# Engineering a nanobody against a DUF4115 domain protein

The target is a DUF4115 domain-containing protein from Geomicrobium sp. JCM 19039.

Target sequence: MAIRSSTNEDNEETSSASLEFVEVTDNNQSIFTVTGDTIEIDLEFDGESYIDFRTERFGDPIEAGGVLSSDESFEFDEDAITINVGNIFGVDITVNGEELEYPVDVHHHYITIERE

Starting nanobody, numbered sequentially along the chain: EVQLVESGGGLVQPGGSLRLSCAASGRISSIDMMGWYRQAPGKGRELVAGIDDSGDDTGYADSVKGRFTISRDNAKNTLYLQMNSLRPEDTAVYYCAFEVFDDSTSYGAPYDYWGQGTLVTVSS

Modelled complex:
Amino acid sequence: MAIRSSTNEDNEETSSASLEFVEVTDNNQSIFTVTGDTIEIDLEFDGESYIDFRTERFGDPIEAGGVLSSDESFEFDEDAITINVGNIFGVDITVNGEELEYPVDVHHHYITIERE
Amino acid sequence: EVQLVESGGGLVQPGGSLRLSCAASGRISSIDMMGWYRQAPGKGRELVAGIDDSGDDTGYADSVKGRFTISRDNAKNTLYLQMNSLRPEDTAVYYCAFEVFDDSTSYGAPYDYWGQGTLVTVSS
């Protein structure tokens, strides 16, 4: 099963998962770290946004690559993933069960999740 | 509208060096990323190197790491690719590309400007 909804609040968050903001770069990118075996991204839309996922900012997208408007989940085995978000106001992001708070107030933003 | 023109290609022996340039003209309001791509005969286009607008963050294809260096001159709006230790496998048409996000839509999507390409031939 490659894609999965977020689970109930009870047991799965008790061990060591935590999402931590690191910095906003001067290049329109926010960096977060997260604990866990994989990087699970849940997208919850109240609008629409272009979305793609990349292992390197300068590489081709490895997943998605279009305008999305329906809730969807992705799971990545990579040590880091970069989410290219065309409209941060149209989508909420949850990483390994923890809600991501955007540290910026601009439409287009890159979000990099690095697994500890 | 942005126009990109590559230069610096040519014929070079294995082990040699070339420096490619990409001059941008026209109105450039918000560049997100710039890069060099190449396409060998009968193959798909592949990323060679990328650089962000600040010039501080760079990325390279594994096949060129340690041999190629991407850089830019912000004052001249010019992108460069220094290619050292060239191999026959580097023979290709090299393209520069600038990626810009179109903020005229609610969802924001990328679009690219491409140059016409410059041929690099590595042959003895």

All structures and binding effects here are computed, not measured, and may be mistaken.

## Mutant 1

Changing nanobody Met33 to Tyr in CDR1 and Tyr107 to Arg in CDR3 is predicted to destabilize the complex. In the parent, here the starting design, Met33 rests against target Arg57, Phe58 and Tyr110. Tyr107 lies against target Glu48, Ser49 and Val67, pairing backbones with the target strand at Tyr50. The mutant cannot be placed reliably, and neither mutation can be singled out.

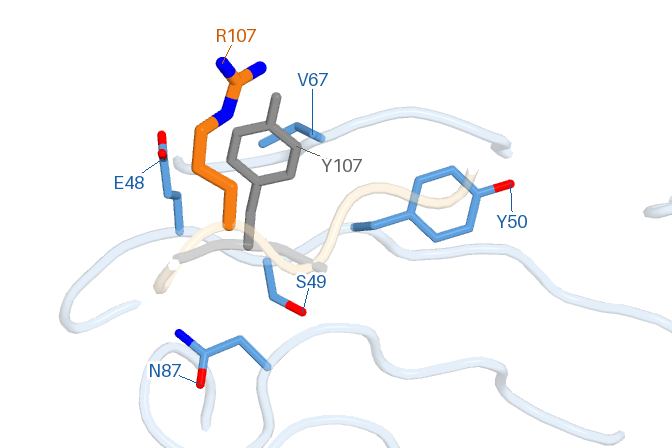
Tyr107 to Arg, with the old side chain gray, the new one orange, and target residues including Glu48, Tyr50 and Val67 blue. Dashes in these pictures mark polar contacts in a single prediction; a bond that most other predictions lack is treated as absent in the text.

## Mutant 2

Ser106 to Ala, in CDR3, is disfavored by the calculation. The serine hydrogen-bonds to target Glu48 and, through its backbone, to target Asn87. Losing the hydroxyl may be the cost, although the mutant's position is too uncertain to tell.

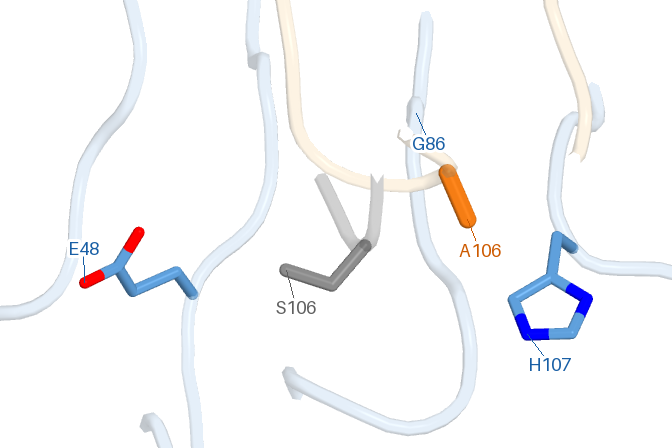
Ser106 to Ala, with target Glu48, Gly86 and His107.

## Mutant 3

With Asp112 to Thr, in CDR3, the modelled interface improves, and this mutant becomes the parent. Neither residue touches the target consistently. Elsewhere, nanobody Asp32 gains contact with target His108, while nanobody Glu99 loses its salt bridge to target Arg54. These shifts do not clearly explain the gain.

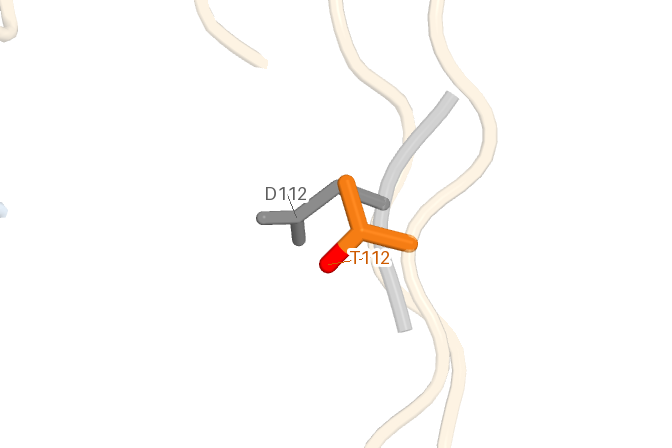
Asp112 to Thr, with no target residue near enough to draw.

## Mutant 4

When CDR3 carries Phe101 to Met and Ser106 to Phe, the modelled interface deteriorates. Met101 retains contact with target His108 but not Asn84. Phe106 makes backbone hydrogen bonds to target Asn87 and His107, but has no hydroxyl to offer Glu48. Either mutation could be responsible.

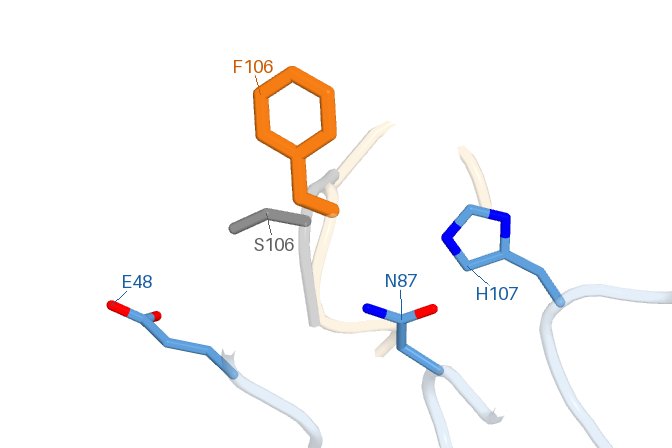
Ser106 to Phe, with target Glu48, Asn87 and His107.

## Mutant 5

Asp52 to Trp in CDR2, together with Gly108 to Met in CDR3, is disfavored by the calculation. Trp52 reaches beyond target Asn27 to Arg57, Phe58 and Tyr110, and Met108 presses against target Gly86, His107 and His108. However, nanobody Ser106 loses its bond to target Glu48, and nanobody Asp32 parts from target His108. The added bulk may disturb the existing fit.

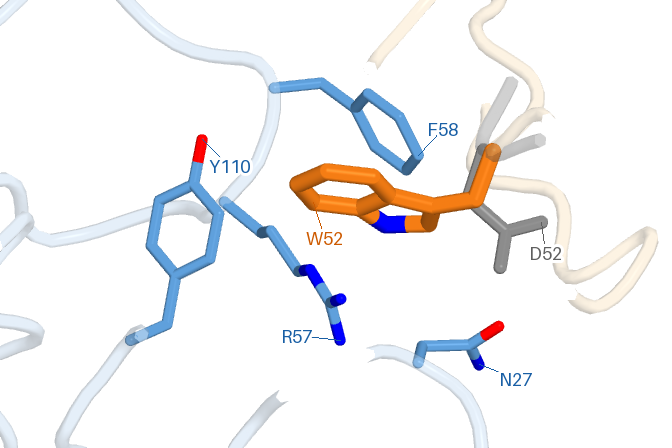
Asp52 to Trp, with target Asn27, Arg57, Phe58 and Tyr110.

## Mutant 6

Phe101 to Glu is predicted to destabilize the complex. The glutamate hydrogen-bonds to target His108 but gives up Asn84, and the same Ser106 and Asp32 contacts disappear as in mutant 5. The new bond probably does not repay the cost of drawing a carboxylate out of water.

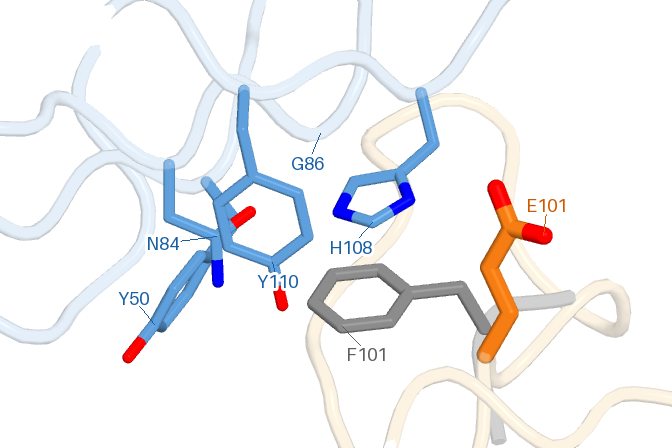
Phe101 to Glu, with target Tyr50, Asn84, His108 and Tyr110.

## Mutant 7

The combination of Asp32 to Tyr in CDR1 and Asp103 to Arg in CDR3 is strongly disfavored. In the parent, Asp32 forms a salt bridge with target Arg57 and a hydrogen bond with target Tyr110, whereas Asp103 only grazes target His107. Removing the salt bridge is a plausible cause, but the mutations come together and yield no dependable binding geometry.

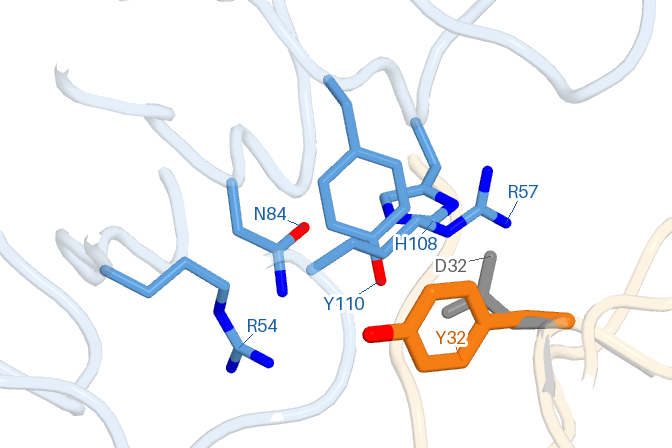
Asp32 to Tyr, overlaid on the parent's pose, with target Arg57, His108 and Tyr110.

## Mutant 8

The combination of Met33 to Ala in CDR1 and Phe101 to Ile in CDR3 is favored, and both mutations pass into the parent. The smaller, still nonpolar side chains keep their respective contacts with target Phe58 and His108. Nanobody Asp52 now meets target Phe58, and framework Leu47 meets target Gly59, suggesting a closer fit against that loop. Neither mutation can be credited alone. The Ser106 and Asp32 contacts lost in mutants 5 and 6 vanish here too, so they appear dispensable.

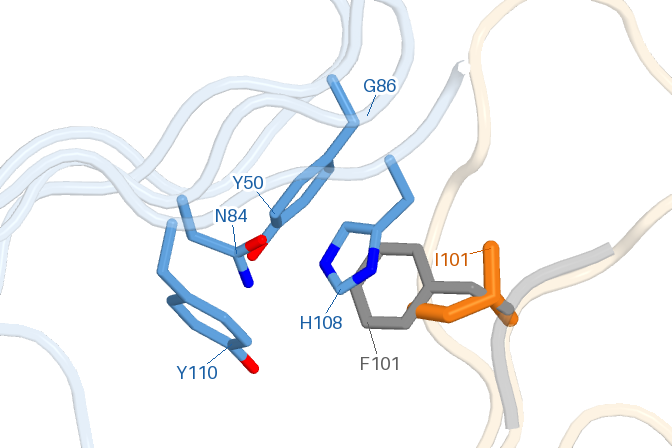
Phe101 to Ile, with target Tyr50, Asn84, His108 and Tyr110.

## Mutant 9

Gly50 to Ile in CDR2, with Ser106 to Leu in CDR3, is predicted to destabilize the complex greatly. In the parent, Gly50 brushes target Phe58, and the Ser106 backbone bonds to target Asn87. No convincing arrangement emerges for the mutant, perhaps because one or both positions have difficulty accommodating a bulky, branched side chain.

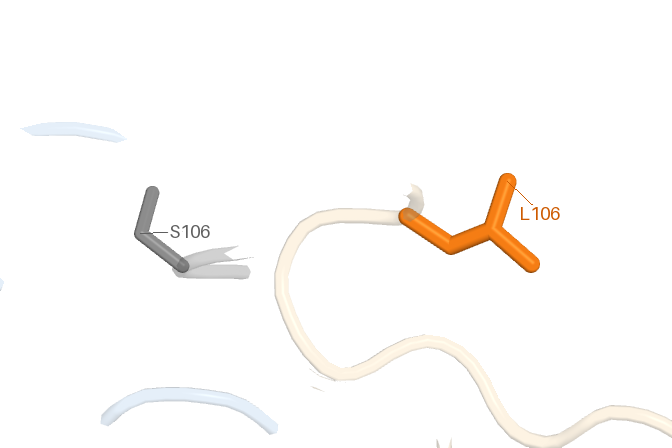
Ser106 to Leu, overlaid on the parent's pose, with no target residue near enough to draw.

## Mutant 10

With Gly108 to Asn, the modelled interface deteriorates. The glycine only skims target Tyr50 and Gly86, while asparagine sits against Gly86 and hydrogen-bonds to its backbone. As with methionine in mutant 5, more contact brings no benefit. CDR3 may need glycine's small size or backbone freedom here.

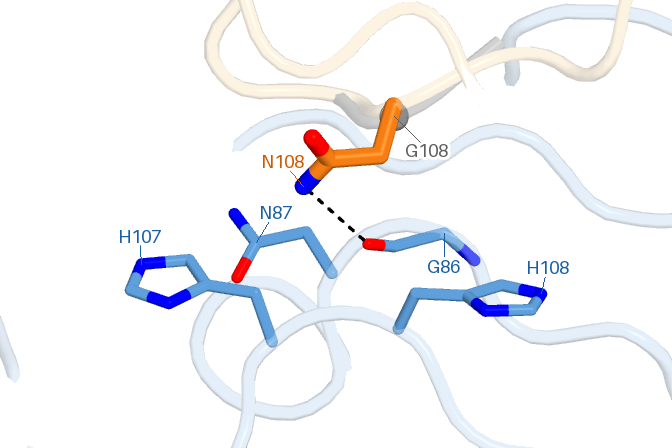
Gly108 to Asn, with target Gly86, Asn87, His107 and His108.

## Mutant 11

Ala109 to Lys, in CDR3, leaves the modelled interface about as good as before, and the parent is retained. Both residues lean on target Tyr50. The hydrocarbon stem of lysine probably substitutes for the alanine methyl group.

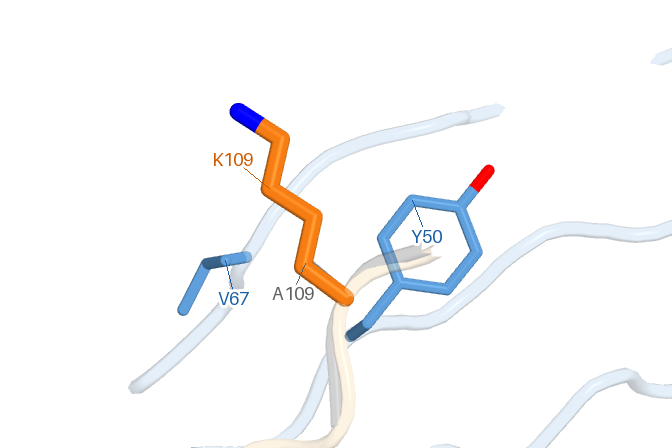
Ala109 to Lys, with target Tyr50 and Val67.

## Mutant 12

Changing Gly50 to Asp and Asp52 to Glu, both in CDR2, is heavily disfavored by the calculation. Both parent residues border target Phe58. An extra carboxylate beside a lengthened one would plausibly suit this aromatic ring poorly, but the mutant's contacts cannot be assigned with confidence.

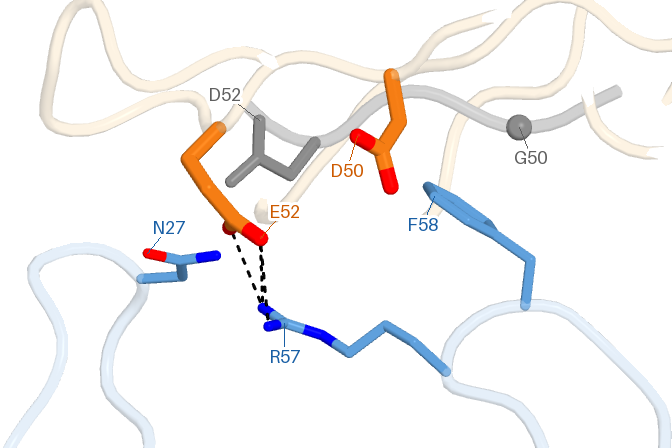
Gly50 to Asp and Asp52 to Glu, with target Asn27, Arg57 and Phe58.

## Mutant 13

When CDR2 carries Ile51 to Trp and Thr58 to Met, the modelled interface deteriorates sharply. The original residues have only marginal contact with target Phe58, and the mutant finds no well-defined placement. The contacts explain little, though the larger side chains might distort CDR2 itself.

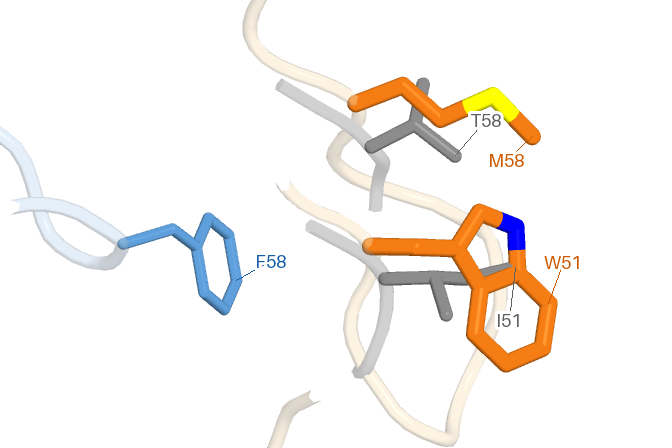
Ile51 to Trp and Thr58 to Met, with target Phe58.

## Mutant 14

Asp32 to Thr, paired with Tyr107 to Phe, is predicted to destabilize the complex. Thr32 preserves the hydrogen bonds to target Arg57 and Tyr110 but cannot form the salt bridge. Phe107 keeps the backbone pairing with target Tyr50 but loses Ser49. Either loss may matter, and the bonds that nanobody Glu99 gains to target Arg54 and Tyr110 apparently do not compensate.

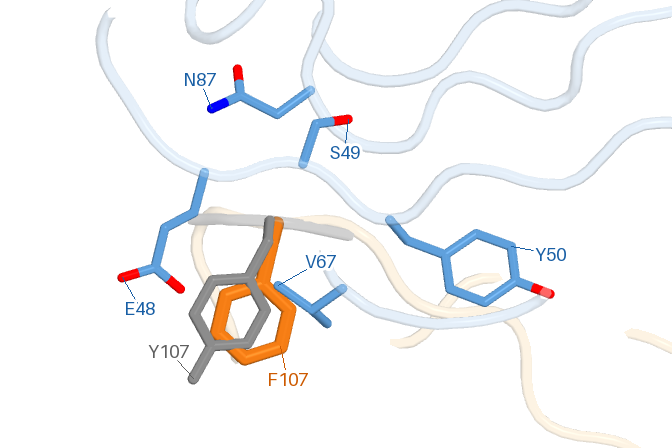
Tyr107 to Phe, with target Glu48, Ser49, Tyr50 and Val67.

## Mutant 15

Asp32 to Tyr, on its own, is strongly disfavored. The ring lies against target Asn84, His108 and Tyr110, but the aspartate's salt bridge and hydrogen bonds are gone. Nanobody Asp52 takes over the pairing with target Arg57, while Leu47 loses touch with target Gly59. Taken with mutants 7 and 14, this suggests that position 32 needs a short, acidic side chain.

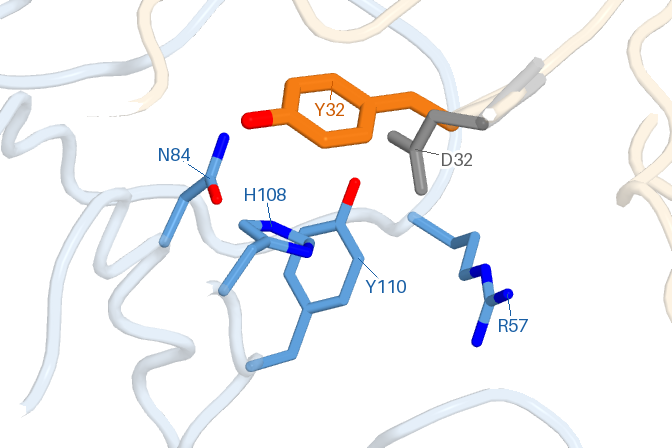
Asp32 to Tyr, with target Arg57, Asn84, His108 and Tyr110.

## Mutant 16

Glu99 to Val, in CDR3, is predicted to stabilize the complex and is carried into the parent. Neither residue holds a persistent target contact, so any explanation is indirect. With its starting salt bridge to target Arg54 already gone, the glutamate may have been an unpaired charge in a place better suited to a nonpolar group.

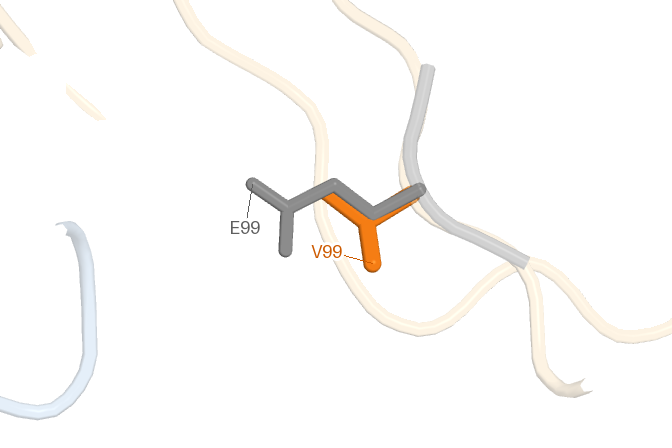
Glu99 to Val, with no target residue near enough to draw.

## Mutant 17

With Ile101 to Glu, the modelled interface deteriorates severely. Glutamate stays against target His108 and adds a hydrogen bond to it, as in mutant 6. Its poor showing in both backgrounds suggests that this site penalizes a negative charge even when a bonding partner is available.

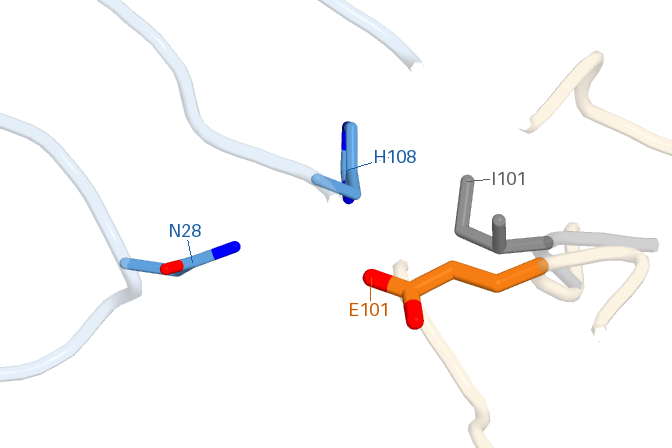
Ile101 to Glu, with target Asn28 and His108.

## Mutant 18

Asp57 to Gly, in CDR2, is roughly neutral in the calculation and is not adopted. The hydrogen bond to target Asn27 and most of the contact with target Phe58 disappear. Nanobody Asp52 bonds to Asn27 instead, which may offset the loss.

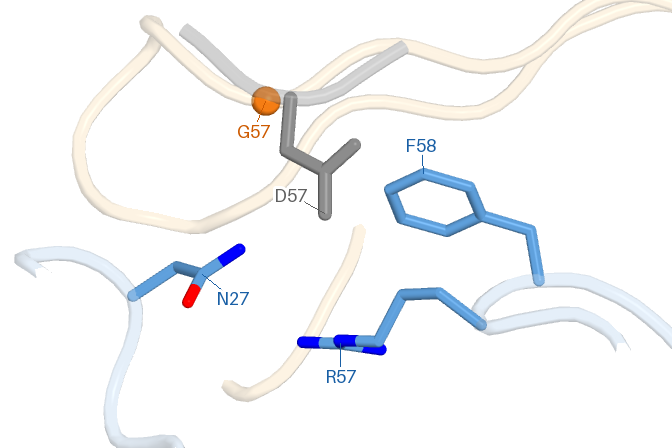
Asp57 to Gly, with target Asn27, Arg57 and Phe58.

## What the target wants from a binder

The best design is mutant 16, which carries Met33 to Ala, Glu99 to Val, Phe101 to Ile and Asp112 to Thr. Its interface is confidently modelled and is predicted to be far better than the starting one.

Final sequence: EVQLVESGGGLVQPGGSLRLSCAASGRISSIDAMGWYRQAPGKGRELVAGIDDSGDDTGYADSVKGRFTISRDNAKNTLYLQMNSLRPEDTAVYYCAFVVIDDSTSYGAPYTYWGQGTLVTVSS

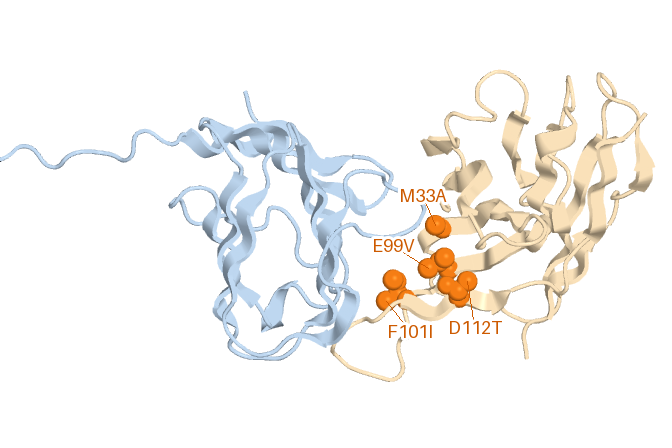
The final complex, with the target pale blue, the nanobody pale orange and the mutated side chains as orange spheres.

The predictions favor a binder that holds both the target's Arg57–Phe58 loop and its Tyr50 strand. At the loop, nanobody Asp32 supplies a short carboxylate for target Arg57 and also bonds to target Tyr110, while nanobody Ala33, Leu47, Asp52 and Asp57 surround Phe58. At the strand, nanobody Tyr107 provides backbone pairing and an aromatic side chain, with Ala109 and Pro110 resting on target Tyr50.

Within the nanobody, the calculation prefers nonpolar Ile101 against target His108 in combination with small Ala33, and uncharged Val99 and Thr112 outside the steady contacts. It tolerates lysine at 109 and glycine at 57. It argues against replacing Asp32, Ser106 or Gly108, against glutamate at 101 and, on the evidence of paired mutations only, against enlarging residues 50 to 52. Extra contacts alone are a poor guide, since the favored mutations all leave side chains smaller or similar in size.